Designing a minibinder against a lasso peptide chaperone

The target is a lasso peptide biosynthesis PqqD family chaperone from Amycolatopsis.

Target sequence: MSFVFRKHVSLAETEFGAVLLDQRSGRYWEMNPTAALIVRALEAGETPERTAEIVAGKFAVDRDRSLADVSNIIGKIAAAGLLS

Starting binder sequence: MSKKARDYLILFAAMRYLKKMGKPFGYLDEEYLKKILKEKFGFSEEELKELEKKFDEIIKNSKTFEEFFKKVNKLLDKIKK

Co-folded model of the target and the binder:
């Protein structure tokens, strides 16, 4: 699976995590630090499994829970139509 | 200009548009975005004030969100940061 945002999607770090903005609709999503880390790792080419390992290590969270979070974030972003 | 700098400028433009439409972001404010643009991407206060004026002019002359961002992207294509 390739995690690539569409051309008109903007992603920027914030003091509270990150923001995704769809330039065509004006819809935006404010992400907490965990979600921001997940998205950055996936965008950098990490697999969902490797992303879950990174999240679990960074936030001292169970790996199975982290993988569920990664899967949920991917699903939501795909359902919102933000991936090419 | 780097993709990251462009994304921050796009977000800056979006905040101004959405604020005018009565839909500001919940956590993010304009001063934070300007701080990042200055500290990480080398924009001056004068450059940001000029961009504010240009974004506001584009807001006045755009009927849709899509039209607004087309014009914003065209403006940003000319910036060499």

All structures and effects described here are predicted, and none rests on a binding measurement.

The first design puts tyrosine in place of the binder's Leu18, a first-helix residue that packs against target Tyr28. The mutation is predicted to improve binding. Tyrosine keeps that packing and adds a hydrogen bond to the backbone of target Gly26, probably because its hydroxyl offers a polar tip that leucine lacks. This design becomes the parent, the best so far, on which further mutations are made.

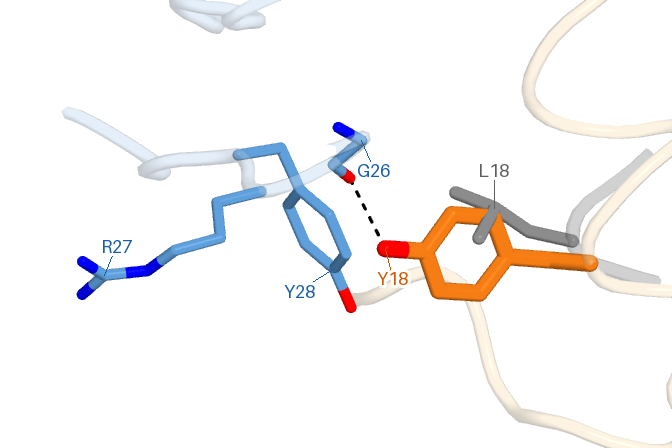
Tyrosine in place of Leu18 beside target Gly26, Arg27 and Tyr28, with the old side chain gray, the new one orange and the target's residues blue. These views use one predicted model apiece and draw its polar contacts as dashes; the description keeps to bonds found in a majority of the models.

Next comes methionine in place of Phe25, a binder loop residue that also leans on target Tyr28. Predicted affinity decreases. Methionine still reaches Tyr28, but the neighboring binder Gly26 loses its backbone hydrogen bond to that residue. In this parent, the ring may help hold the loop in position.

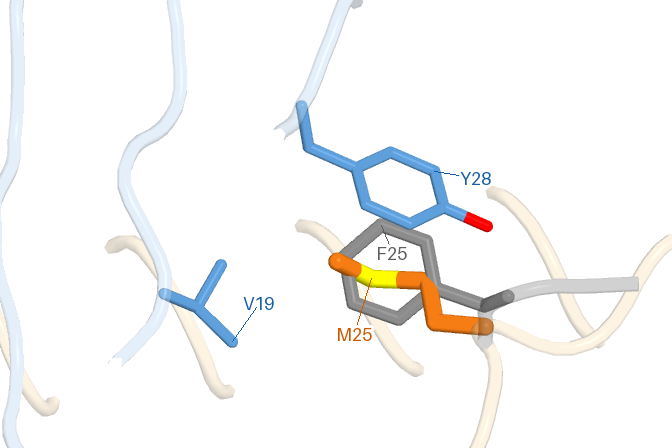
Methionine in place of Phe25, with target Val19 and Tyr28.

One design combines glutamate in place of Asp7, threonine in place of Tyr18 and glutamate in place of Phe25. Asp7, in the first helix, hydrogen-bonds to target Ser10 and the backbone of target Leu11, while the two rings flank target Tyr28. The calculation strongly disfavors the combination. All three new side chains merely graze the target. Losing several anchors at once is a likely cause, though the blame cannot be divided.

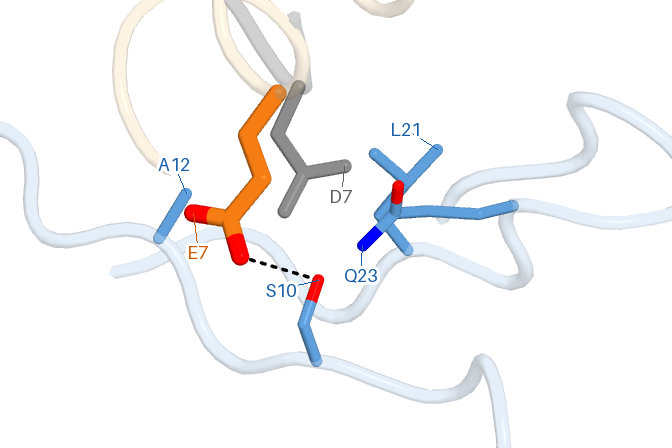
Glutamate in place of Asp7, with the old binder laid onto the new pose, near target Ser10, Ala12, Leu21 and Gln23.

Methionine in place of binder Gly26 adds a side chain where the loop backbone hydrogen-bonds to target Tyr28. This is predicted to impair binding. The backbone bond moves to target Glu30, and binder Leu11 loses contact with target Leu21. Glycine's flexibility may allow a loop shape that methionine does not.

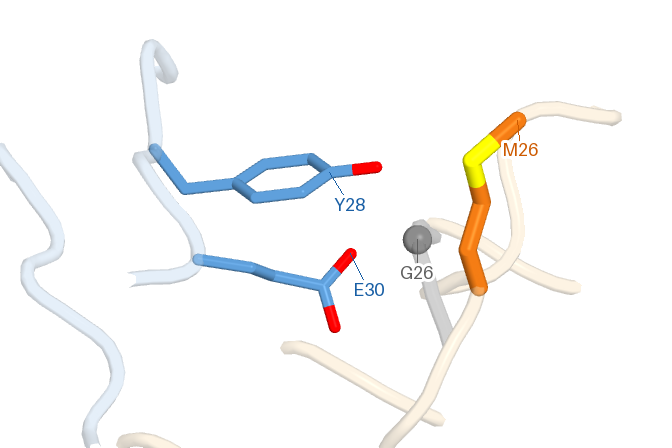
Methionine in place of Gly26, with target Tyr28 and Glu30.

The next design has phenylalanine in place of Leu11, methionine in place of Phe25 and methionine in place of Phe69. In the parent, Leu11 rests on target Val19 and Leu21, Phe25 on target Tyr28, and Phe69, in the fourth helix, on target Leu21 and Gln23. Predicted affinity increases. Phe11 spreads across target Ser10, Leu11, Ala12, Val19, Leu20 and Leu21. Met25 stays on Tyr28, Met69 keeps only Gln23, and binder Phe65 gains contact with Leu21 and Gln23. Fuller coverage of this largely nonpolar strand surface could explain the gain, but no single mutation can be credited, and Met25 alone was disfavored. All three pass into the new parent.

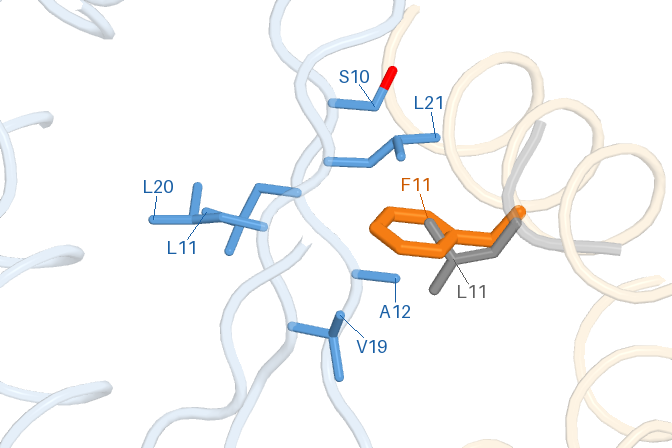
Phenylalanine in place of Leu11, with target Ser10, Leu11, Ala12, Val19, Leu20 and Leu21.

Phenylalanine in place of Glu66 alters a fourth-helix residue that packs on target Arg24 and forms a salt bridge with it. Predicted affinity is essentially unchanged. The ring lies against Arg24 without the charge pair, which suggests that the bridge contributes little or that packing makes up for it. The parent keeps glutamate.

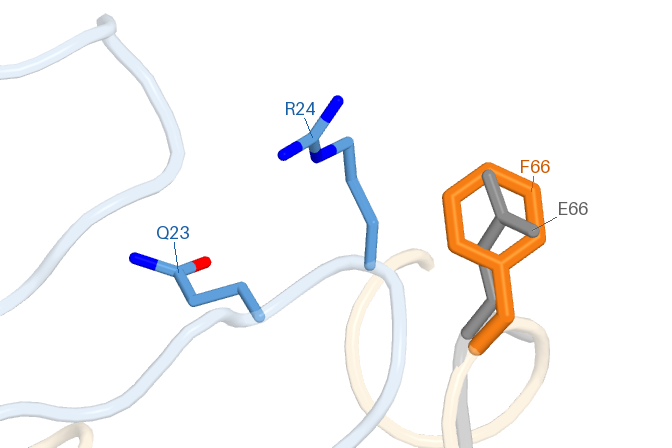
Phenylalanine in place of Glu66, with target Gln23 and Arg24.

Back in the binder loop, arginine goes in place of Tyr27, which packs on target Glu30 and hydrogen-bonds to it through the backbone. The calculation favors this mutation. Arginine retains the backbone bond, forms a salt bridge with Glu30 and packs on target Phe16. Nearby, binder Met25 gains a backbone bond to target Tyr28, whose packing partner shifts from binder Tyr18 to Phe11. A long, positive side chain seems to suit a site with an acid beside an aromatic ring. Arg27 is carried forward.

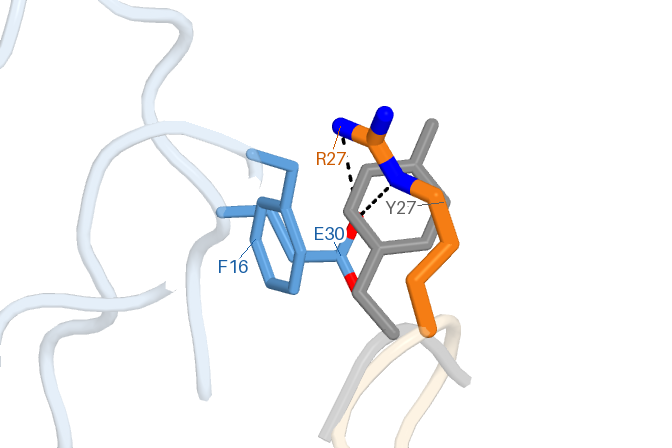
Arginine in place of Tyr27, with target Phe16 and Glu30.

Valine in place of Ile10 shortens a first-helix side chain that touches target Gln23. The calculation is about indifferent. Valine still meets Gln23 and also touches target Ser10, so the extra carbon of isoleucine appears dispensable. The parent stays as it is.

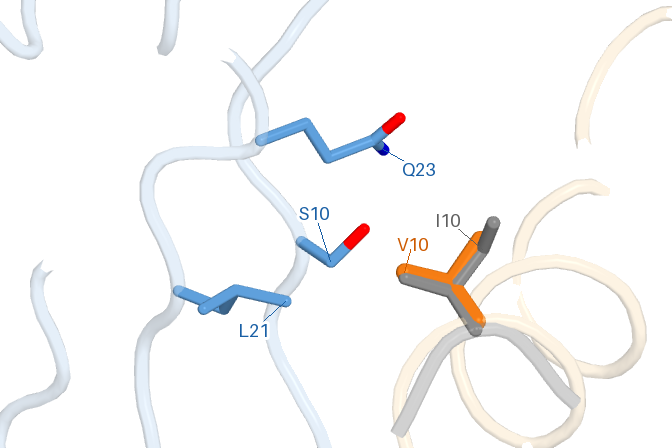
Valine in place of Ile10, with target Ser10, Leu21 and Gln23.

Tyrosine in place of Met25 returns a ring to the loop, where methionine packs on target Tyr28 and bonds to it through the backbone. Little change in binding is predicted. The backbone bond survives, but the packing does not. An aromatic residue is evidently no general advantage here, and Met25 remains.

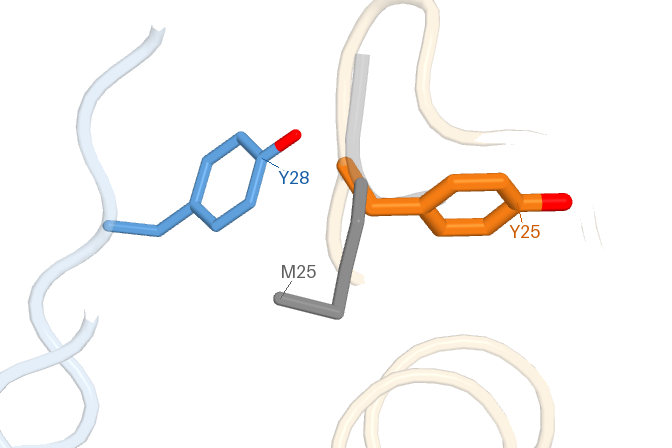
Tyrosine in place of Met25, with target Tyr28.

Aspartate in place of Ala14 changes a first-helix residue that only brushes target Leu21. Predicted affinity decreases sharply. Aspartate presses against the leucine, and two hydrogen bonds disappear: binder Tyr18 to target Gly26, and binder Met25 to target Tyr28. Burying a charge against a nonpolar side chain is probably costly, and the added bulk may displace the neighbors.

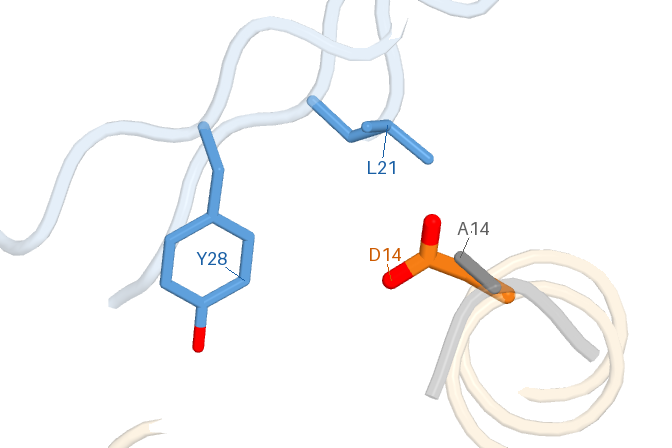
Aspartate in place of Ala14, with target Leu21 and Tyr28.

Phenylalanine in place of Glu66 comes up again, now in the Arg27 parent, where the glutamate packs on target Arg24 without a salt bridge. Predicted binding holds about level. The ring takes over the same contact, suggesting that it needs no particular chemistry, and is not adopted.

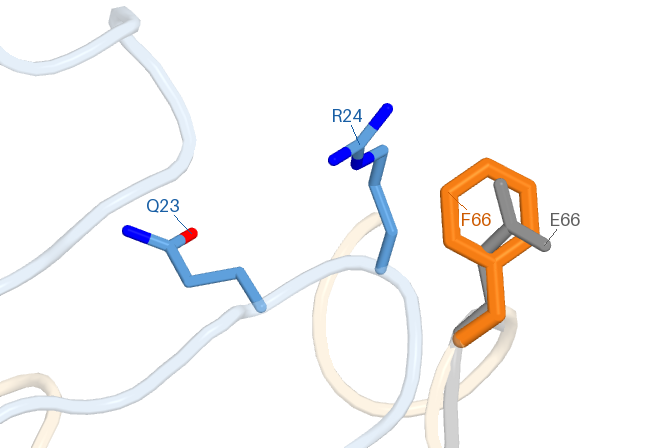
Phenylalanine in place of Glu66 in the Arg27 parent, with target Gln23 and Arg24.

Lysine in place of Glu66 reverses the charge next to target Arg24. The calculation shows no clear preference. Lysine makes only glancing contact with target Gln23 and Arg24, perhaps avoiding repulsion by turning toward solvent. Glu66 stays.

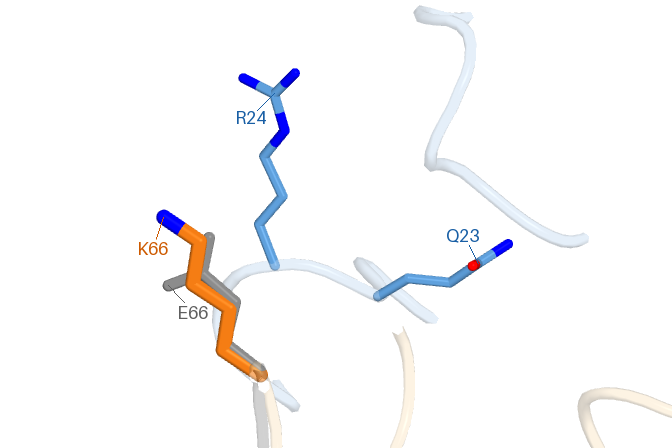
Lysine in place of Glu66, with target Gln23 and Arg24.

Another design brings arginine in place of Lys3, aspartate in place of Leu28 and isoleucine in place of Met69. Lys3, early in the first helix, grazes target Val9, the loop residue Leu28 packs on target Tyr28, and Met69 meets target Gln23. Together they are predicted to impair binding. Arg3 gains hydrogen bonds to the backbone of target Lys7 and Val9, and Ile69 keeps Gln23. Asp28, however, finds no lasting partner, and binder Asp29 ends up near the like-charged target Glu15. Lost nonpolar packing and repulsion may outweigh the new bonds, though the mutations are not tested separately.

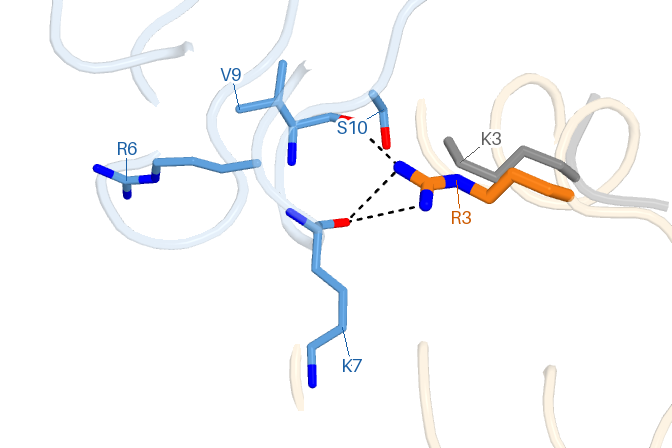
Arginine in place of Lys3, with target Arg6, Lys7, Val9 and Ser10.

Three side chains shrink together with valine in place of Ile10, alanine in place of Met25 and valine in place of Leu28. Ile10 touches target Gln23, and the other two pack on target Tyr28. The design is disfavored by the calculation. Val10 keeps its contact, Ala25 loses hold of the target, and Val28 shifts to target Thr14, Phe16 and Val19. Hydrogen bonds from binder Asp7 to target Ser10 and from the binder Arg27 backbone to target Glu30 are lost. Since Val10 alone was neutral, the loop mutations are the likelier cause.

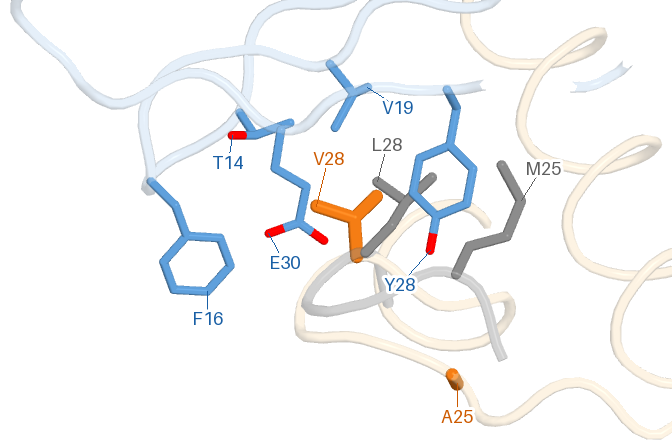
Valine in place of Leu28 and alanine in place of Met25, with target Thr14, Phe16, Val19, Tyr28 and Glu30.

Glutamate in place of Tyr8, leucine in place of Phe11 and serine in place of Tyr32 remove three rings. Tyr8, in the first helix, packs on target Ala12, and Tyr32, in the second, on target Thr14 and Glu15. Both bond to the backbone of target Glu13, while Phe11 covers the nonpolar strand surface. Predicted affinity stays much the same. Glu8 preserves the bond to Glu13, binder Leu11 touches just Ala12 and Val19, and Ser32 hydrogen-bonds to Glu15. Binder Leu28 picks up target Thr14, and binder Ile36 reaches both Glu13 and Thr14. These gains may offset the smaller footprint, so Phe11 does not appear indispensable. The parent is retained.

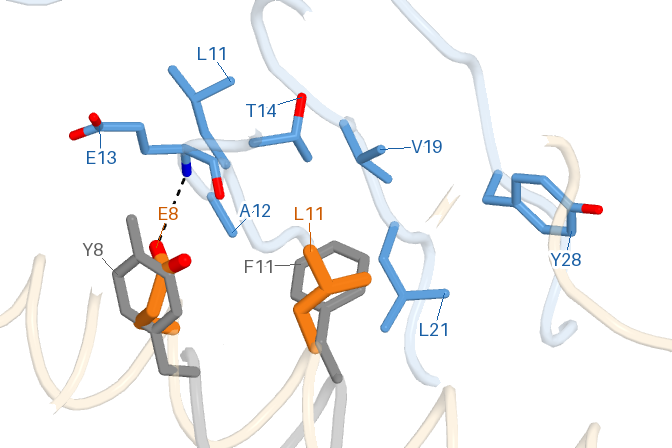
Leucine in place of Phe11 and glutamate in place of Tyr8, with target Leu11, Ala12, Glu13, Thr14, Val19, Leu21 and Tyr28.

Aspartate in place of Glu66 shortens the acid that rests on target Arg24. It is predicted neither to improve nor to impair binding appreciably. Aspartate only skims target Gln23 and Arg24, consistent with a peripheral position that tolerates every replacement tried. The parent is unchanged.

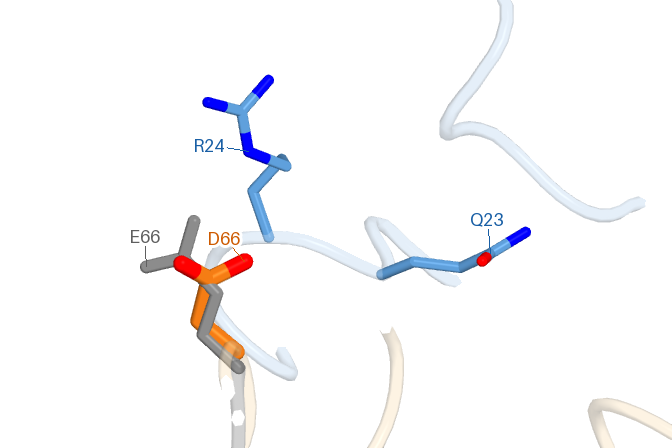
Aspartate in place of Glu66, with target Gln23 and Arg24.

The best design overall is the Arg27 parent, which also carries Phe11, Tyr18, Met25 and Met69. Its modelled interface is confident, and the calculation favors it over the start by a wide margin.

Final binder sequence: MSKKARDYLIFFAAMRYYKKMGKPMGRLDEEYLKKILKEKFGFSEEELKELEKKFDEIIKNSKTFEEFMKKVNKLLDKIKK

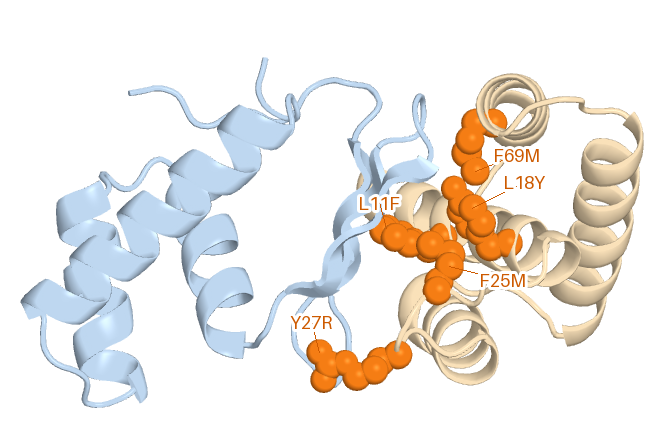
The final complex, with the target pale blue, the binder pale orange and the side chains that differ from the start as orange spheres.

The predictions favor a binder that covers the target's strand surface with nonpolar side chains and secures its edges with hydrogen bonds. Over target Val19 and Leu21, that means phenylalanine or, in some settings, leucine at binder position 11, with a small, uncharged residue at 14. The clearest single gains come from tyrosine at 18, bonding to the backbone of target Gly26, and arginine at 27, pairing with target Glu30 beside Phe16.

In the binder loop, the favored designs keep glycine at 26 and sizeable uncharged residues at 25 and 28 near target Tyr28, although that evidence comes partly from combined mutations. They also retain Asp7 at target Ser10, and Phe65, Met69 and Asn73 around target Gln23, none of which is tested alone. Position 66 accepts varied chemistry, and position 10 takes isoleucine or valine. The calculation argues most strongly against placing an acid on target Leu21 and against stripping the anchors at binder positions 7, 18 and 25 together.